Our target is the GSKIP domain-containing protein from Polyphaga.

Target sequence: MTEEVLDAENWKLEATAVINDVKDHVKTLTISEKLKSDNTHIYLNLITIEENCYCIQLSGRGFRVVGYNFDEIDQATDEYFETPYSLLNKLSPKFKDSFANDLFNRLNNLS

Starting nanobody, numbered sequentially along the chain: QVQLQESGGGLVQAGGSLRLSCAASGSISSVFVMGWYRQAPGKQRELVAAILNDGLLLYANSVKGRFTISRDNAANTVYLQMNSLKPEDTAVYYCNVVLSVRLEPEDIYWGQGTQVTVSS

The predicted pose of the binder on its target:
């Protein structure tokens, strides 16, 4: 760990950017109001298109499932994902299809 | 700054095969997607195939089952294996690299193109 570069406010900015990148491809993705962020992490509550619930930790190590309902951290997994779309591709086949189709169309319209 | 070098184009008879390569060099810390586009005379440029950094593959319907995109991450090189070529595949093929999911213009790089001509 070369430095502690994010604080709670910067984690909120990062989480907001993540939400905006993928929001059209999930049912719900919001910053947890119950689980407070700090200098090392922030929590997100996810409902996939399939209607499956997850609590996600975002930190300097990436994205990790920490629970299977909103605001739950009792079942943290050991697998970390570098990007939100790699996590969501794993959790949600319908995300994968929706994201891929949208991305194809956007790539096909590059100037 | 990213530089792209395409190779592998040429003239081939219908039913034949070609393999395109594109090596990316320069200031590349991370690449979100690498892809191939084509433009036939009088037509708009179209996406042919793309490969994301997580391995997700995208293909135009017109090439599914005939073309295969692959990537060598260590070499930052993308390949397009084109089998069962048809005269309608004739076009200039362009390599493309995009550094970010947000697809901002400053993160988008294009090769100079390589001609593929498929004779009947």
């Amino acid at each position: 760990m070369t430095e502690e570069v994010l604080d709670a406010e910067n984690w909120k900015l990062e989480a907001t950017a993540v939400i905006n990148d993928v929001k059209d491809h999930v049912k719900t993705l919001t910053i947890s109001e119950k689980l407070k962020s700090d200098n090392t992490h922030i929590y997100l509550n996810l409902i996939t298109i399939e209607e499956n619930c997850y609590c996600i930790q975002l930190s300097g190590r990436g994205f990790r499932v920490v629970g299977y309902n909103f605001d739950e951290i009792d079942q943290a997994t050991d697998e970390y994902f570098e990007t939100p779309y790699s996590l969501l591709n794993k959790l949600s086949p319908k995300f994968k299809d929706s994201f891929a189709n949208d991305l194809f169309n956007r790539l096909n319209n590059l100037s | 700054q990213v530089q792209l070098q395409e190779s592998g184009g040429g003239l081939v008879q219908a039913g034949g095969s070609l393999r395109l390569s594109c090596a990316a060099s320069g200031s590349i810390s991370s690449v979100f997607v690498m892809g191939w586009y084509r433009q036939a005379p009088g037509k708009q440029r179209e996406l042919v195939a793309a490969i994301l950094n997580d391995g997700l593959l995208l293909y135009a319907n017109s090439v599914k089952g005939r073309f295969t995109i692959s990537r060598d991450n260590a070499a930052n090189t993308v390949y397009l294996q084109m089998n069962s070529l048809k005269p309608e595949d004739t076009a200039v093929y362009y390599c493309n690299v995009v550094l970010s999911v947000r697809l901002e213009p400053e993160d988008i790089y294009w090769g100079q193109g390589t001609q593929v001509t498929v004779s009947s």

All the structures, and the effect of every replacement, are inferred from computational predictions and have not been measured.

## Variant 1: positions 96 and 101

We begin by changing the binder's asparagine 96 to arginine and valine 101 to isoleucine, both in CDR3. Asn96 grazes the target's Leu110, while Val101 rests against target Asp21, Tyr85 and Phe99 and makes a backbone hydrogen bond to Arg106.

The prediction is essentially unchanged, so the starting design remains our parent sequence. Arg96 gains hydrogen bonds to the target's backbone, and binder Asn53 gains one to target Tyr85. But binder Arg45 loses its bonds to the target's tail and the Arg106 bond disappears, so gains and losses may cancel.

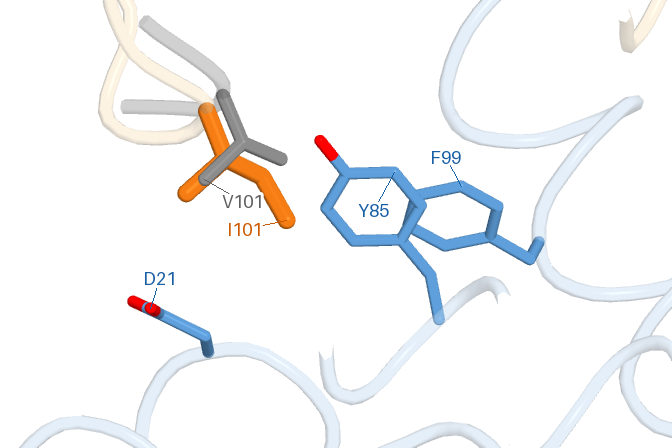
Valine 101 to isoleucine, with the old side chain in gray, the new one in orange, and target Asp21, Tyr85 and Phe99 in blue. Only one of the repeated predictions is pictured each time, with dashes for its possible hydrogen bonds; the discussion ignores those that don't recur across predictions.

## Variant 2: positions 53 and 101

Now we take asparagine 53 to aspartate and valine 101 to leucine. Asn53, in CDR2, has no stable partner, and Val101 sits against target Asp21, Tyr85 and Phe99.

Predicted affinity is higher, and this becomes the parent sequence. Asp53 lies against target Tyr85 and hydrogen-bonds to it, Leu101 keeps valine's contacts, and binder Leu56 reaches target Phe99. A carboxylate suits a tyrosine hydroxyl, though we cannot divide the credit between the replacements.

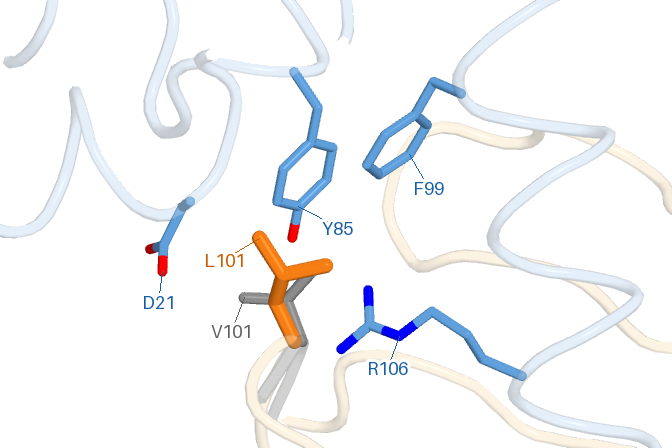
Valine 101 to leucine, beside target Asp21, Tyr85, Phe99 and Arg106.

## Variant 3: positions 58 and 103

Next come leucine 58 to asparagine and leucine 103 to isoleucine. Leu58, in CDR2, covers target Ala100, Leu103 and Phe104. The binder's own Leu103, in CDR3, meets target Arg106, Leu107 and Leu110.

This variant comes out far behind in the prediction. Asn58 bonds to the backbone of Ala100 but gives up target Leu103, which Ile103 picks up while leaving Leu110. Putting an amide on such a greasy surface is a plausible cost.

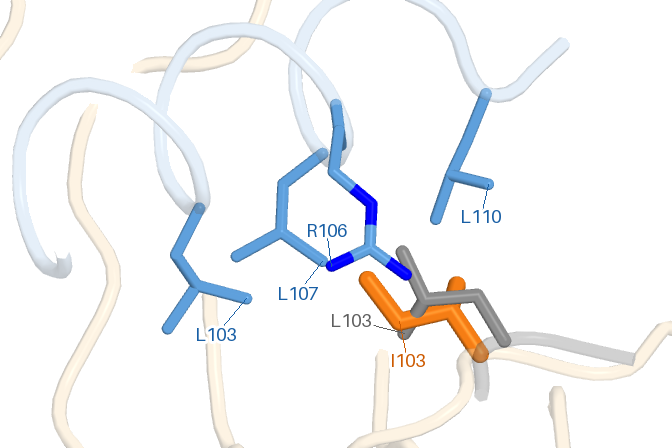
Binder leucine 103 to isoleucine, with target Leu103, Arg106, Leu107 and Leu110.

## Variant 4: positions 56 and 103

Here we change leucine 56 to histidine and leucine 103 to valine. Leu56, in CDR2, lies along target Lys96, Phe99 and Ala100, and binder Leu103 along Arg106, Leu107 and Leu110.

The pair is expected to hurt badly. His56 loses Phe99, Val103 only skims the target, and binder Asp53 lets go of target Tyr85. A more polar residue and a shorter one probably both thin the hydrophobic contact.

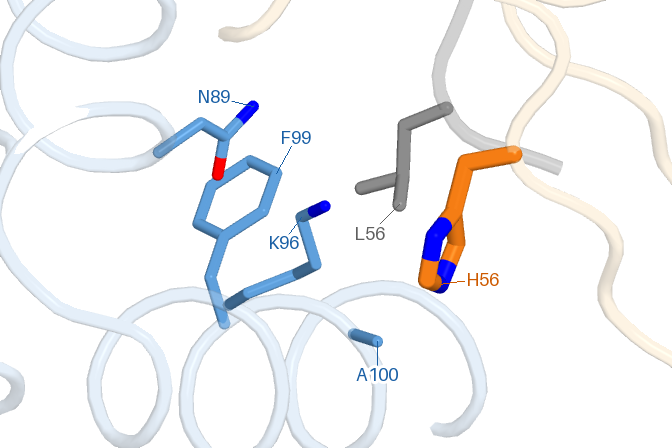
Leucine 56 to histidine, near target Asn89, Lys96, Phe99 and Ala100.

## Variant 5: positions 32 and 102

Consider phenylalanine 32 to leucine with arginine 102 to tyrosine. Phe32, in CDR1, presses on target Tyr85 and Leu103. Arg102, in CDR3, forms a salt bridge with target Asp21.

Predicted affinity is much lower. Leu32 finds no lasting contact, and neutral Tyr102 merely brushes Asp21. Binder Asp53 also loses target Tyr85. The missing ring, the missing charge or both could be responsible.

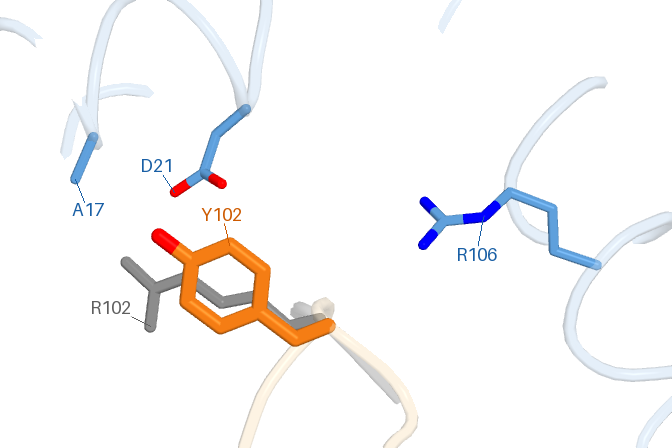
Arginine 102 to tyrosine, with target Ala17, Asp21 and Arg106.

## Variant 6: positions 32 and 59

This time we have phenylalanine 32 to isoleucine and tyrosine 59 to phenylalanine. Phe32 contacts target Tyr85 and Leu103, while Tyr59, in CDR2, hardly reaches target Phe104.

The change is computed to be unfavorable. Phe59 stays peripheral, but Ile32 falls out of contact, and binder Asp53 and Leu101 lose target Tyr85 and Asp21, respectively. Perhaps the ring at 32 also helps position its neighbors.

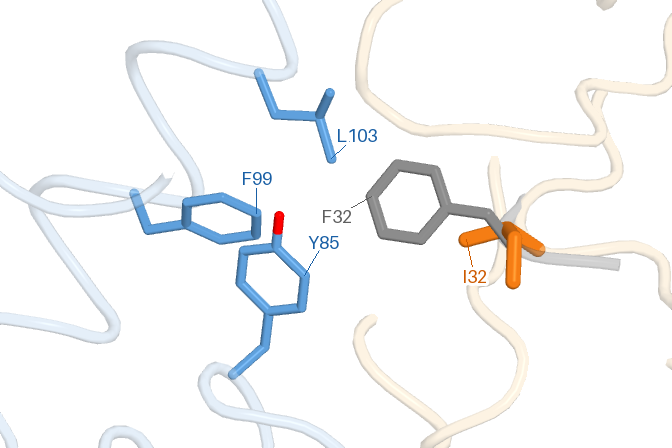
Phenylalanine 32 to isoleucine, with target Tyr85, Phe99 and Leu103.

## Variant 7: positions 52 and 58

Within CDR2, we change leucine 52 to threonine and leucine 58 to phenylalanine. Both leucines touch target Leu103, and Leu58 also covers Ala100 and Phe104.

The variant comes out behind in the prediction. Thr52 scarcely reaches target Leu103, and Phe58 retains only Phe104. The rigid ring may fit this helical surface less well than leucine does.

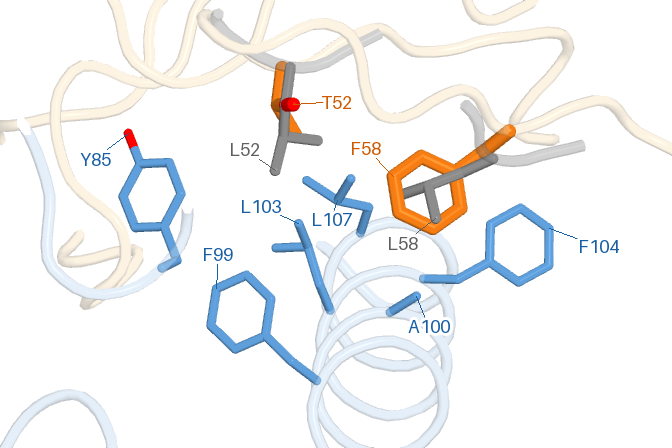
Leucine 52 to threonine and leucine 58 to phenylalanine, with target residues including Ala100, Leu103 and Phe104.

## Variant 8: positions 52 and 103

Leucine 52 to threonine appears again, now with leucine 103 to methionine. In the parent sequence, the first leucine touches target Leu103, and the second touches target Arg106, Leu107 and Leu110.

This pair is expected to help, and both replacements join the parent sequence. Thr52 makes only glancing contact, and Met103 keeps Arg106 and Leu107 without Leu110, so the contacts do not explain the gain. Flexible methionine may simply settle more comfortably. Since variant 7 shares Thr52, its setback more likely involves Phe58.

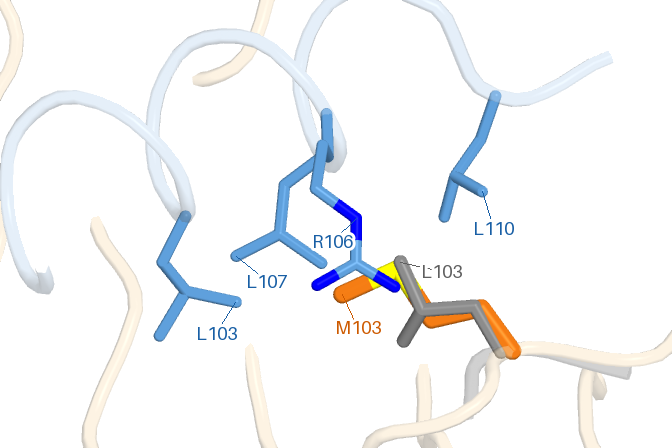
Binder leucine 103 to methionine, beside target Leu103, Arg106, Leu107 and Leu110.

## Variant 9: positions 52 and 56

From there we take threonine 52 to isoleucine and leucine 56 to tryptophan. Thr52 grazes target Leu103, and Leu56 lies on target Lys96, Phe99 and Ala100.

The result is computed to be strongly unfavorable. Ile52 restores packing with target Leu103 and Trp56 adds Asn89, yet binder Asp54 comes away from target Tyr85 and Ser86. The added bulk may displace the loop.

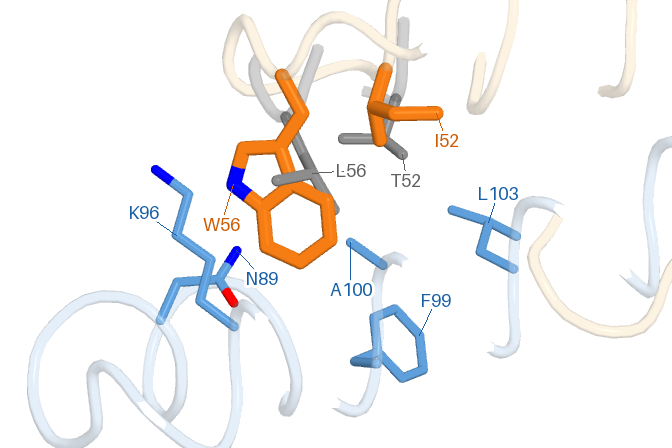
Threonine 52 to isoleucine and leucine 56 to tryptophan, with target Asn89, Lys96, Phe99, Ala100 and Leu103.

## Variant 10: positions 31 and 57

Next are valine 31 to isoleucine in CDR1 and leucine 57 to lysine in CDR2. Neither original residue consistently touches the target.

Predicted affinity is about level, and we keep the parent sequence. The new side chains also stay clear of the target, which is probably why they are tolerated.

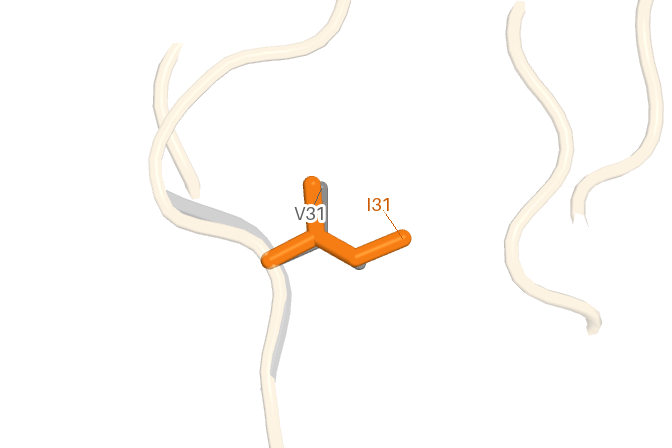
Valine 31 to isoleucine, with no target residue near enough to show.

## Variant 11: positions 56 and 100

Now we change leucine 56 to methionine and serine 100 to aspartate. Leu56 meets target Lys96, Phe99 and Ala100, while Ser100, in CDR3, has no regular partner.

The pair is computed to be roughly neutral and is not carried forward. Met56 holds Phe99 and Ala100, Asp100 stays unengaged, and binder Leu101 loses target Phe99. Methionine appears to be a reasonable nonpolar stand-in here.

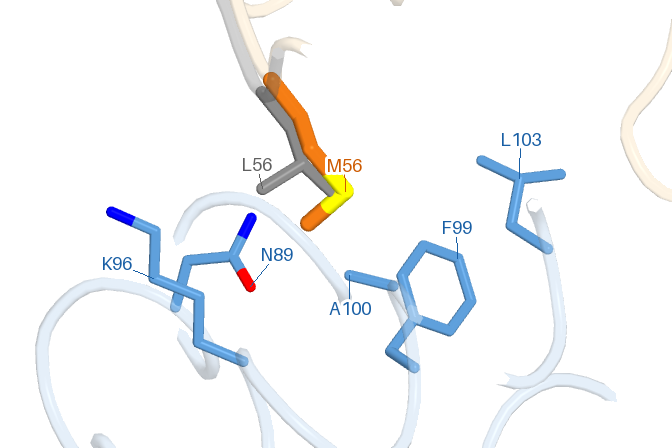
Leucine 56 to methionine, near target residues including Lys96, Phe99 and Ala100.

## Variant 12: positions 53 and 56

Take aspartate 53 to leucine and leucine 56 to asparagine. Asp53 hydrogen-bonds to target Tyr85, and Leu56 covers target Lys96, Phe99 and Ala100.

In the prediction, this falls far behind. Leu53 disengages, and Asn56 exchanges its packing for a hydrogen bond to target Asn89. The loop seems to need the opposite arrangement, polar at 53 and nonpolar at 56.

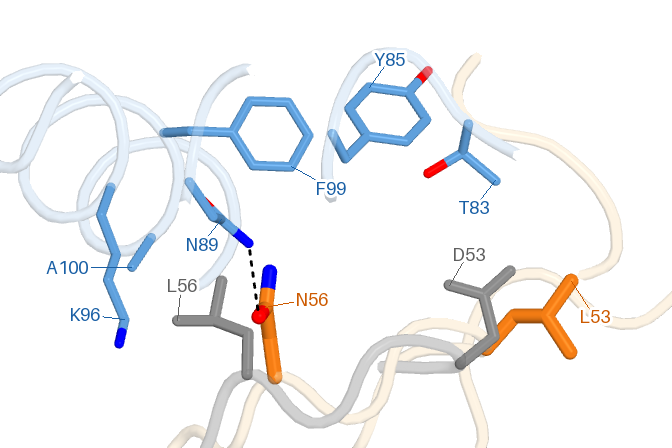
Aspartate 53 to leucine and leucine 56 to asparagine, with target residues including Tyr85, Asn89 and Phe99.

## Variant 13: positions 56 and 102

Here the replacements are leucine 56 to phenylalanine and arginine 102 to lysine. Leu56 rests on target Lys96, Phe99 and Ala100, and Arg102 pairs with target Asp21.

Predicted affinity drops sharply. Phe56 keeps leucine's partners, but Lys102 makes no salt bridge, and binder Phe32 and Asp53 both lose target Tyr85. Positive charge may be insufficient without arginine's reach and shape, although the larger residue at 56 could contribute.

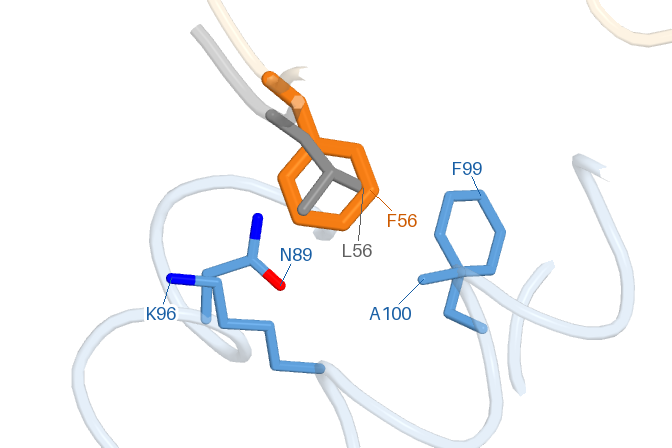
Leucine 56 to phenylalanine, beside target Asn89, Lys96, Phe99 and Ala100.

## Variant 14: positions 58 and 102

We turn to leucine 58 to valine and arginine 102 to phenylalanine. Leu58 spans target Ala100, Leu103 and Phe104, while Arg102 bridges to target Asp21.

These are expected to hurt a great deal. Val58 falls short of target Leu103, Phe102 cannot form a salt bridge, and binder Phe32 loses target Tyr85 and Leu103. Both packing and charge pairing probably suffer.

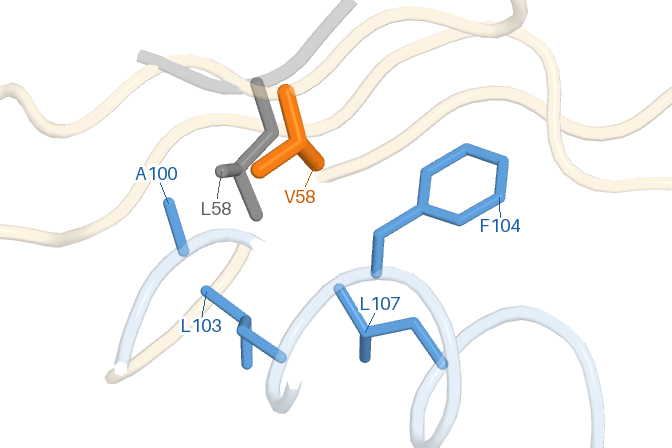
Leucine 58 to valine, with target Ala100, Leu103, Phe104 and Leu107.

## Variant 15: positions 53 and 101

Now come aspartate 53 to isoleucine and leucine 101 to lysine. Both original residues touch target Tyr85, and Leu101 also meets Asp21, Phe99 and, through its backbone, Arg106.

The computed effect is very unfavorable. Lys101 does gain a salt bridge with Asp21 and a hydrogen bond to Tyr85, but leucine's packing is gone and Ile53 has no steady partner. The new polar bonds apparently cannot repay those losses.

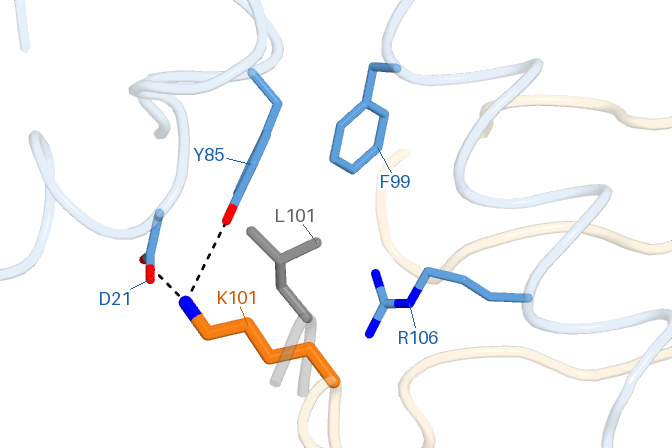
Leucine 101 to lysine, among target Asp21, Tyr85, Phe99 and Arg106.

## Variant 16: positions 32 and 50

This variant combines phenylalanine 32 to isoleucine with alanine 50 to asparagine. In the current parent sequence, Phe32 touches target Tyr85, Phe99 and Leu103. Ala50, in CDR2, just brushes target Leu107.

Predicted affinity is far lower. The binder cannot be placed reliably on the target, so we have no new contacts to interpret. The outcome is consistent with the earlier removals of Phe32, but Asn50 may add a cost of its own.

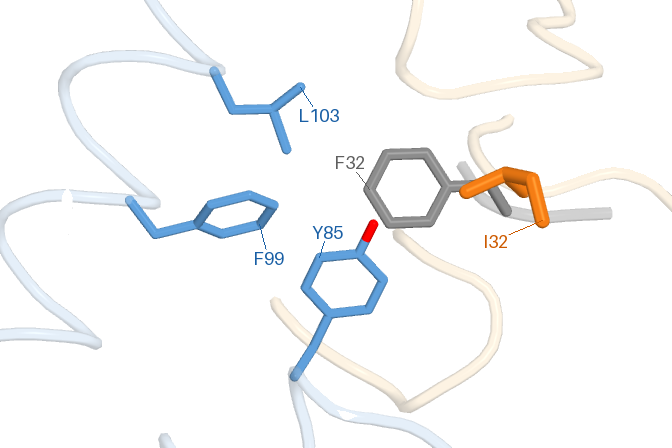
Phenylalanine 32 to isoleucine, shown with target Tyr85, Phe99 and Leu103.

## Variant 17: positions 59 and 101

Next we change tyrosine 59 to tryptophan and leucine 101 to glutamine. Tyr59 skims target Phe104. Leu101 nestles against target Asp21, Tyr85 and Phe99, with its backbone bonded to Arg106.

This comes out a long way behind in the prediction. Trp59 remains marginal, Gln101 keeps only Tyr85, and binder Asp53 and Asp54 lose that same tyrosine. As with lysine, a polar side chain at 101 seems poorly suited to these aromatic neighbors.

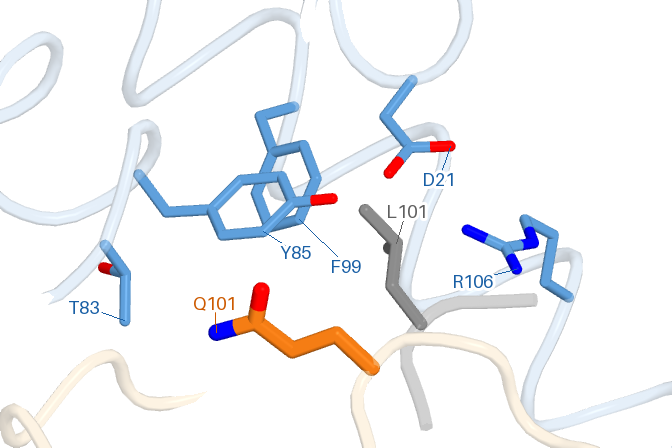
Leucine 101 to glutamine, with target Asp21, Thr83, Tyr85, Phe99 and Arg106.

## Variant 18: positions 56 and 96

Consider leucine 56 to histidine with asparagine 96 to leucine. Leu56 contacts target Lys96, Phe99 and Ala100, and binder Asn96 lightly touches target Leu110.

The combination is expected to hurt. Leu96 now packs against Leu110, but His56 keeps only Ala100, and binder Leu47 loses its backbone bond to target Asn108. Histidine again seems to cover leucine's patch incompletely.

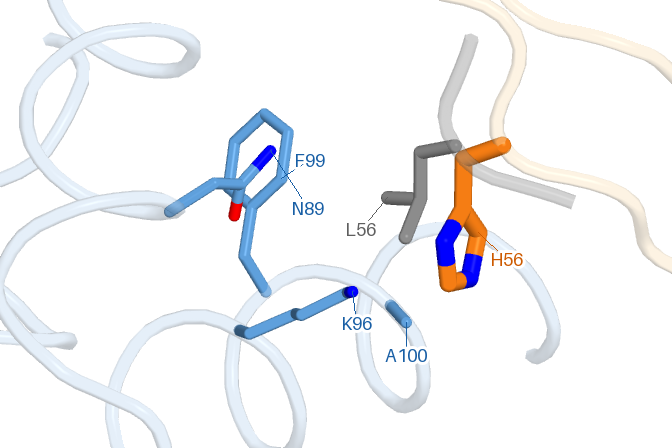
Leucine 56 to histidine, alongside target Asn89, Lys96, Phe99 and Ala100.

## Variant 19: positions 58 and 102

Here we have leucine 58 to arginine and arginine 102 to glutamine. Leu58 sits on target Ala100, Leu103 and Phe104, and Arg102 pairs with target Asp21.

Predicted affinity is lower. Arg58 hydrogen-bonds to target Asn101 but keeps only Phe104 of the old patch, while Gln102 hardly reaches Asp21. The new bond probably does not offset the lost packing and salt bridge.

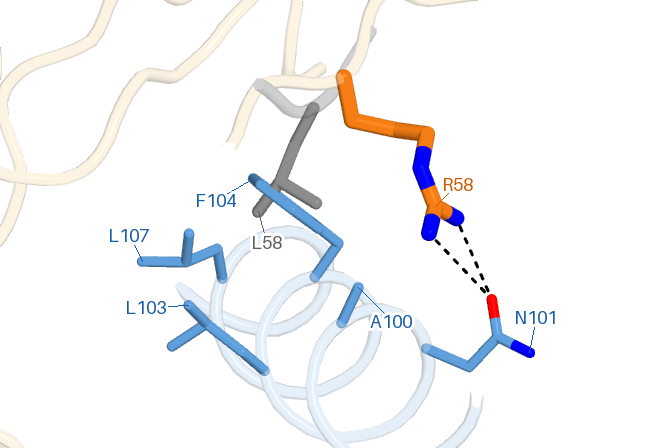
Leucine 58 to arginine, with target Ala100, Asn101, Leu103, Phe104 and Leu107.

## What this target asks of a binder

The best design is variant 8, which comes out ahead of the start and has a confidently predicted interface. It carries leucine 52 to threonine, asparagine 53 to aspartate, valine 101 to leucine and leucine 103 to methionine.

Final sequence: QVQLQESGGGLVQAGGSLRLSCAASGSISSVFVMGWYRQAPGKQRELVAAITDDGLLLYANSVKGRFTISRDNAANTVYLQMNSLKPEDTAVYYCNVVLSLRMEPEDIYWGQGTQVTVSS

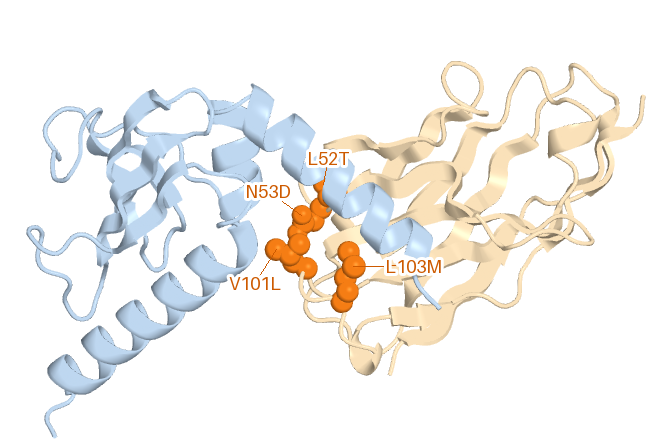
The final complex, with the target in pale blue, the binder in pale orange, and side chains that differ from the start as orange spheres.

The predictions favor a binder that covers the target's hydrophobic helix face, from Phe99 to Leu107, with medium-sized nonpolar side chains: leucine or methionine at 56, leucine at 58 and methionine at 103. The binder's Val33, Tyr37, Leu47, Ile108 and Trp110 extend that coverage toward target Leu110, though no variant tests them.

Around target Tyr85, they favor phenylalanine at binder position 32, leucine at 101 and a hydrogen-bonding aspartate at 53, with arginine at 102 to pair with target Asp21.

Because the replacements come in pairs, these individual preferences remain inferences. Still, the predictions argue against removing Phe32 or Arg102, putting polar residues at 56, 58 or 101, adding aromatic bulk at 56 or 58, or using valine or isoleucine at 103. Throughout, they favor keeping well-fitted packing over trading it for a new hydrogen bond.